# Side-chain replacements in a minibinder against a Streptomyces lipoprotein

The target was a lipoprotein from Streptomyces, or possibly one domain of it.

Target sequence: MNNGSALRPRLLAALGAALLLTSCSSAGEDDHRTTDERASHWGKDMGAPEASAFMKVAVPESATEVKGAVQINPQEDIYLLSFVTDERTAVRVAEDLRPEKPLRTRNQDLPGPTELFGHLGLAEPQSEKGVRWAGVCPPCVGDSRRSEVQWIEIHVLELDRGTTRVYMQAF

Starting binder sequence: MSELNEEIKKMSLEERAEKLKELVEIAKNMPEKKEEADWLIKGIEYHLKTGKYSKNSLYIFSQWIIEIIFS

Predicted complex (target, then binder):
Amino acid sequence: MNNGSALRPRLLAALGAALLLTSCSSAGEDDHRTTDERASHWGKDMGAPEASAFMKVAVPESATEVKGAVQINPQEDIYLLSFVTDERTAVRVAEDLRPEKPLRTRNQDLPGPTELFGHLGLAEPQSEKGVRWAGVCPPCVGDSRRSEVQWIEIHVLELDRGTTRVYMQAF
Amino acid sequence: MSELNEEIKKMSLEERAEKLKELVEIAKNMPEKKEEADWLIKGIEYHLKTGKYSKNSLYIFSQWIIEIIFS
Repeated sequence: MNNGSALRPRLLAALGAALLLTSCSSAGEDDHRTTDERASHWGKDMGAPEASAFMKVAVPESATEVKGAVQINPQEDIYLLSFVTDERTAVRVAEDLRPEKPLRTRNQDLPGPTELFGHLGLAEPQSEKGVRWAGVCPPCVGDSRRSEVQWIEIHVLELDRGTTRVYMQAF
Repeated sequence: MSELNEEIKKMSLEERAEKLKELVEIAKNMPEKKEEADWLIKGIEYHLKTGKYSKNSLYIFSQWIIEIIFS
């Protein structure tokens, strides 16, 4: 007696669920207008390990003040990584990216990107006097190690003699 | 140069994409800068063609290409 009634309700529920999914799919057309405004938010529990893994950049063992975040966007996520190390190590991190142009002084009249490193409690690196920078397009240079990365940018800022802050962003 | 960057900051996603296309065309028509910019132009055009960009990534690319144009 119990077997017949339990199986038949499941059959009806399956048919009803299919109809509801079809209706919901048709109603989903309304979300296009809010993509840019809704999607820009910082990933919860996403930090330096996630950014390091995405960029294929090992944080040096000597590094301090290691910070990272992921900005979630509709079209692409932006990964941030920052740390403090010695000058020689910072330059090696930049060289390992194999940039088309070596680290060079940034033109200080160019304003920085909007409020990325501010999320980490840092000033934006291109506003810092004496900052050096480099960038690379991994697919443009055939870097198969970074097949998921479209762009990496690095800034290097001397804080004190022998200490240097590294700022990295990628997408 | 700083006026251009401030104007780009005010632009929508679509306006930033169109401005970046203009900046790329300027760089292509500057023979002495074209060789210096070729690596970056490849990356910019890939992003523009695929639609994989944001307001921030388009601004970043604009700053890089402006740096080359006005260096």

All structures and binding outcomes described here were predicted by computation, not measured.

1. The first step made the replacement I60L in binder helix 4, where isoleucine rested against target P113. Predicted binding was essentially unchanged, and the starting design remained the running best. Leucine met target Q169 instead, apparently an even trade between similar hydrophobic side chains.

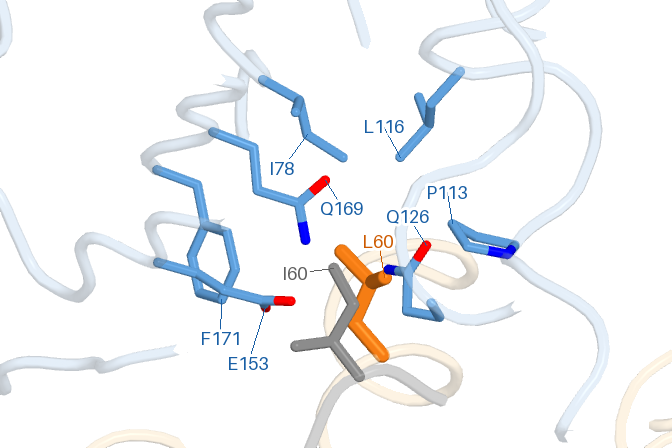
I60L near target P113, Q169 and F171, with the old side chain gray, the new one orange and target residues blue. Dashes in these pictures mark polar contacts in a single prediction; only those that persist from model to model count as bonds in the text.

2. Q63T shortened a helix 4 glutamine that hydrogen-bonded to the backbone of target P111 and touched G112. The replacement was predicted to be harmless but was not kept. Threonine made no lasting target contact, suggesting that the bond was dispensable, although new contacts from binder W39 and W64 may have compensated.

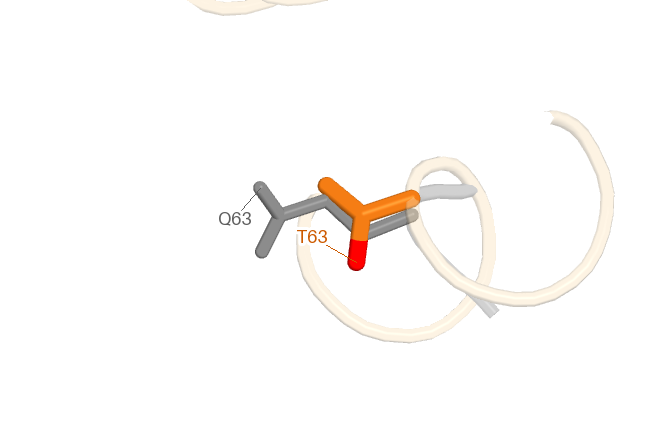
Q63T, with the old binder overlaid on the new pose and no target residue near enough to draw.

3. This step combined N5S, at a helix 1 position touching target P111, with F61Y, at a helix 4 position lying against target W151 and F171. Together they left predicted binding about the same, and neither was retained. Both new residues kept the old partners, tyrosine presumably because it preserved the aromatic ring.

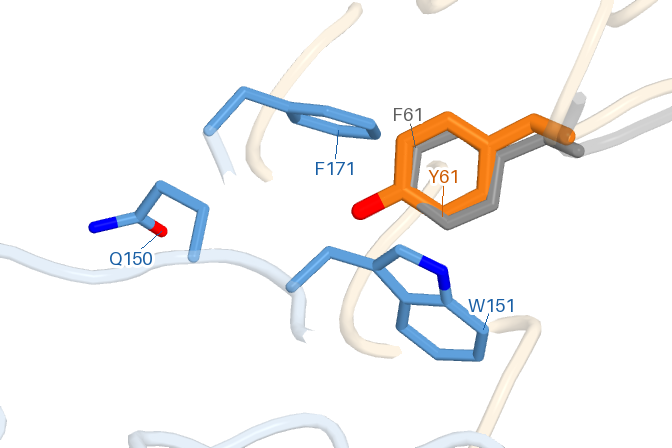
F61Y beside target Q150, W151 and F171.

4. S54H replaced a binder loop serine that touched and hydrogen-bonded to target E76. The prediction hardly moved, so serine stayed. Histidine lost the bond but lay against target N73, E76 and I78, and this broader contact may have offset the loss.

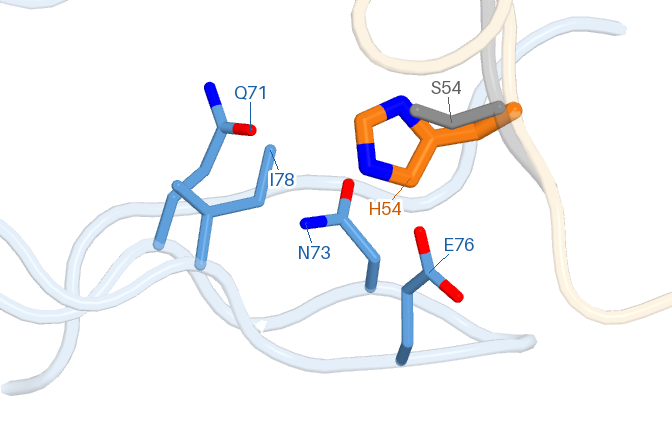
S54H near target N73, E76 and I78, with the old binder overlaid on the new pose.

5. Y53H altered the neighboring loop residue, which only grazed target Q75 and E76. It was predicted to be harmless and was not carried forward. Histidine remained just as peripheral as tyrosine.

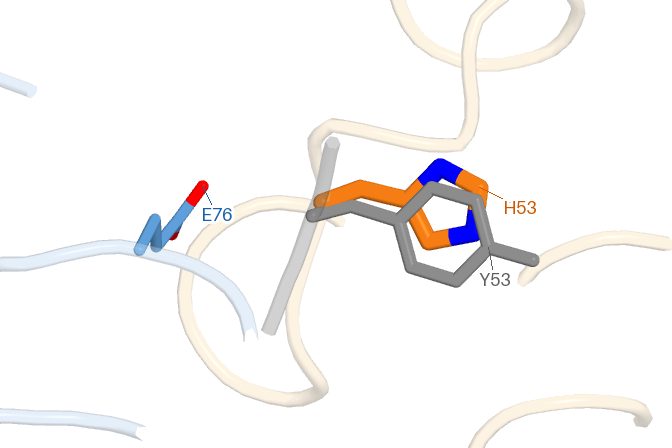
Y53H beside target E76.

6. Q63I placed a hydrophobic residue where glutamine had bonded to the backbone of target P111. Predicted binding was about level with the running best, which stood. Isoleucine merely brushed target L110, P111 and G112, again implying that the glutamine contributed little.

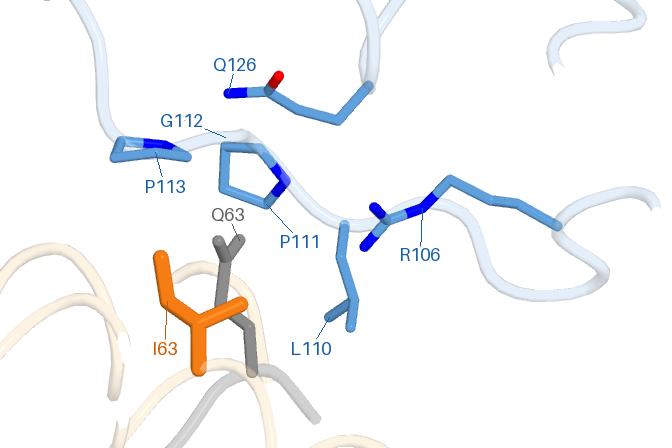
Q63I near target L110, P111, G112 and Q126.

7. N5L replaced the helix 1 asparagine that touched target P111. Predicted binding was greatly improved, and this variant became the running best. Leucine contacted both L110 and P111 of the target. Binder E6 also reached target P111, while binder K9 and Y59 gained hydrogen bonds to the target backbone at G112 and P111, respectively. A nonpolar side chain probably settled against this hydrophobic loop as neither asparagine nor the serine of step 3 could.

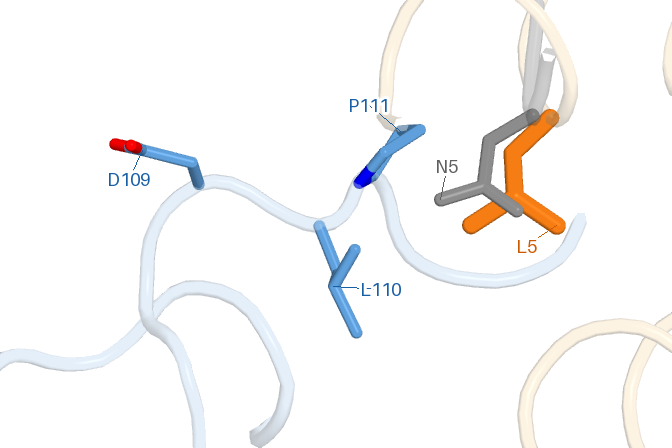
N5L beside target D109, L110 and P111.

8. S57A removed the hydroxyl from a helix 4 serine that hydrogen-bonded to target E76 and touched F171. The replacement was predicted to be very harmful and was discarded. Alanine kept the F171 contact, but the bond to E76 disappeared, as did one from binder H47 to the same glutamate. The hydroxyl therefore seemed to support a small polar network around that carboxylate.

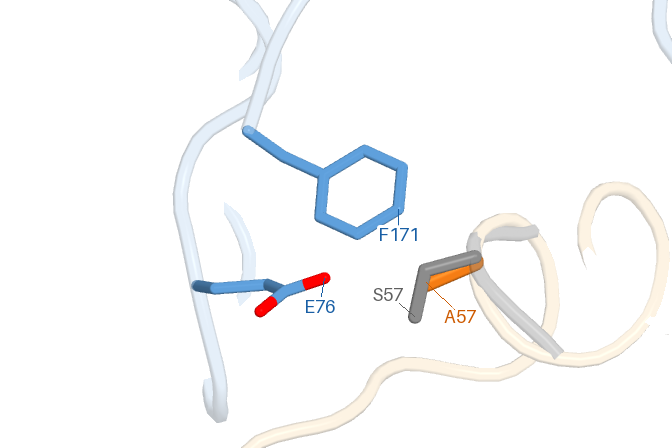
S57A near target E76 and F171, with the old binder overlaid on the new pose.

9. Y53H was tried again, now with L5 in the binder and the tyrosine still only skimming target Q75 and E76. Predicted binding was reduced, so tyrosine stayed. Histidine made the same marginal contacts, which did not explain the difference from step 5.

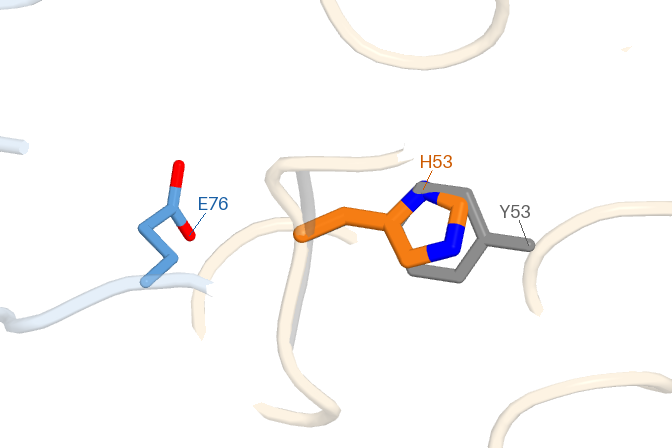
Y53H next to target E76.

10. H47F replaced a helix 3 histidine that, in the running best, hydrogen-bonded to target E76 and lay against Q150 and F171. A large reduction in predicted binding ruled it out. Phenylalanine touched target C137 and Q150 but lost E76 and F171, and binder K9 lost its backbone bond. Although binder S54 gained a bond to E76, the polar ring at position 47 was apparently hard to replace.

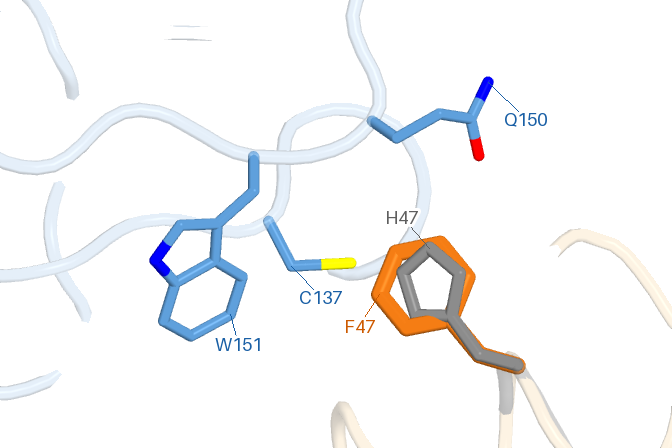
H47F near target C137, Q150 and W151, with the old binder overlaid on the new pose.

11. L40F and Y59R were made together. The helix 3 leucine had touched target W151, while the helix 4 tyrosine had lain along target P111, G112 and P113 and bonded to the P111 backbone. The pair was predicted to be very harmful and was dropped. The binder could not be placed reliably, leaving the new contacts unknown, and neither replacement could be blamed alone.

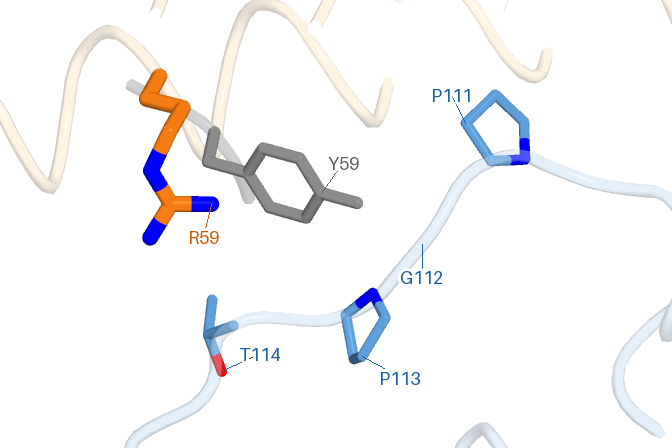
Y59R with target P111, G112, P113 and T114.

12. W64N exchanged a bulky helix 4 residue for a small polar one. Tryptophan had covered target W133, A134, G135, W151 and E153, hydrogen-bonding to the last. Predicted binding improved, making this the running best. Asparagine kept the W133 contact and bonded to both R106 and E153 of the target, while binder E67 came against R106. A compact amide, able to donate and accept hydrogen bonds, likely suited these charged neighbors better than the large ring.

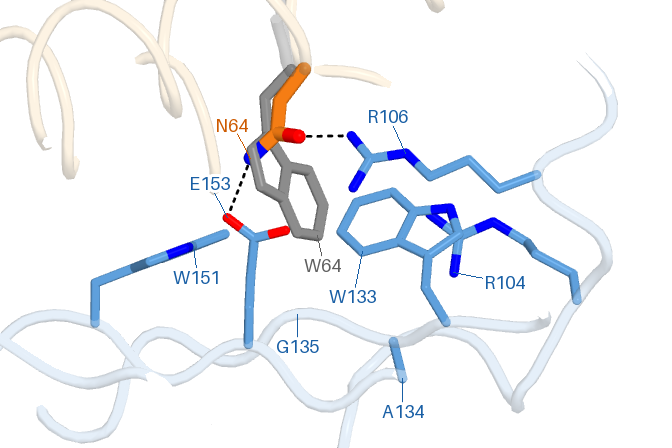
W64N among target R106, W133, W151 and E153.

13. E67K reversed the charge of a helix 4 glutamate that formed a salt bridge with target R106 and touched L110. Predicted binding fell sharply, and glutamate was retained. Lysine touched target Q108 but brought its positive charge close to R106, making repulsion the likely cause.

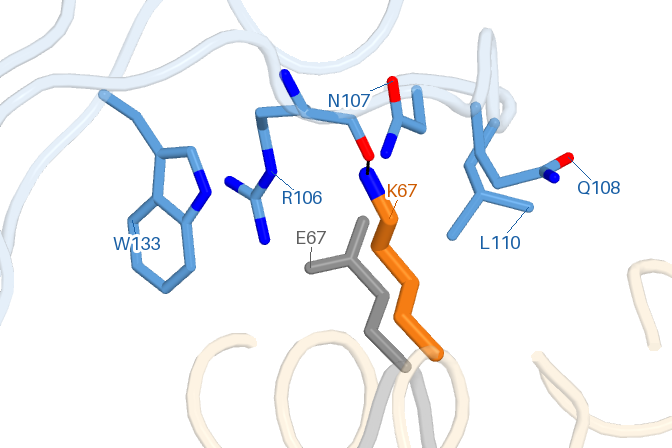
E67K near target R106, Q108 and L110.

14. E67I replaced the same salt-bridging glutamate with an uncharged residue. This was predicted to be harmless, and the running best stood. Isoleucine lay against target R106, L110 and W133, although binder N64 lost its bond to R106. Nonpolar contact could apparently stand in for the salt bridge, suggesting that lysine had suffered mainly from its charge.

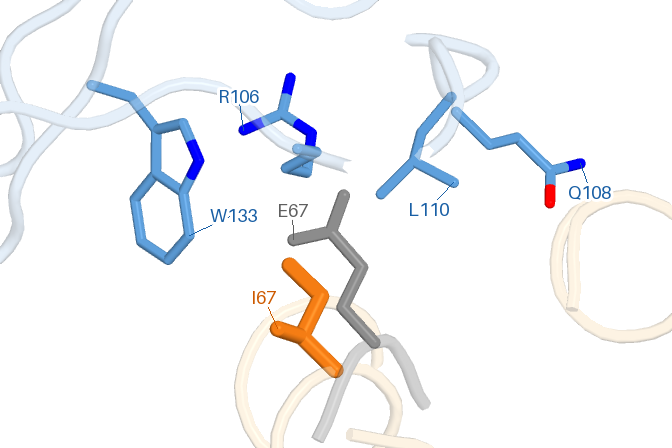
E67I near target R106, L110 and W133.

15. S2K was paired with Y46N. The helix 1 serine had scarcely reached target D109, L110 and P111, and the helix 3 tyrosine had rested on target Q150. The pair was predicted to be helpful, and both were kept. Neither new residue made more than glancing contact, but binder K42 gained a hydrogen bond to the backbone of target C140, binder K52 met target Q75, and binder S54 added a backbone hydrogen bond with target E76. The benefit may thus have been indirect and could not be assigned to either replacement.

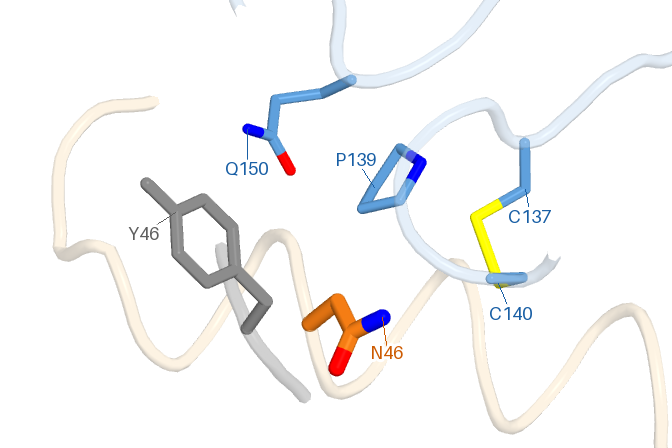
Y46N near target C137, P139, C140 and Q150.

The best design overall carried S2K, N5L, Y46N and W64N, and its predicted binding was greatly improved over the start, with a confidently modelled interface.

Final binder sequence: MKELLEEIKKMSLEERAEKLKELVEIAKNMPEKKEEADWLIKGIENHLKTGKYSKNSLYIFSQNIIEIIFS

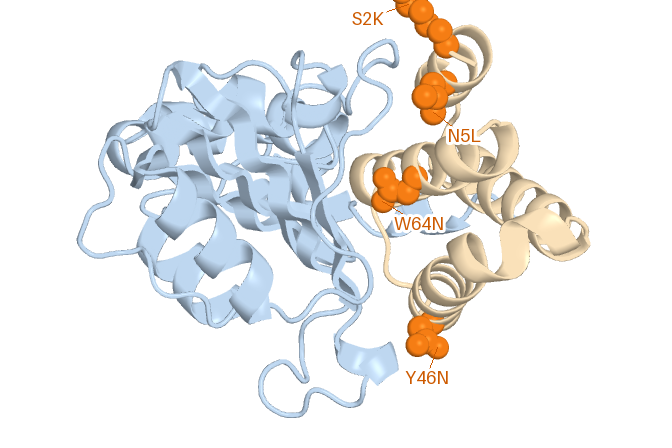
The final complex, with the target pale blue, the binder pale orange and side chains differing from the start as orange spheres.

Taken together, the predictions favored a hydrophobic side chain at binder position 5 against target L110 and P111, histidine at 47 and serine at 57 to bond with target E76, and a small amide at 64 between target R106 and E153. Binder position 67 accepted glutamate or isoleucine, and positions 54, 60 and 63 tolerated the replacements tried. Binder W39, L40 and F61 supplied nonpolar contact around target W151, and binder Y59 lined the target's P111 loop, although none of these four was tested alone. The predictions disfavored removing the polar groups at binder positions 47 or 57, placing a positive charge beside target R106, combining L40F with Y59R, and introducing histidine at 53 once the binder carried L5.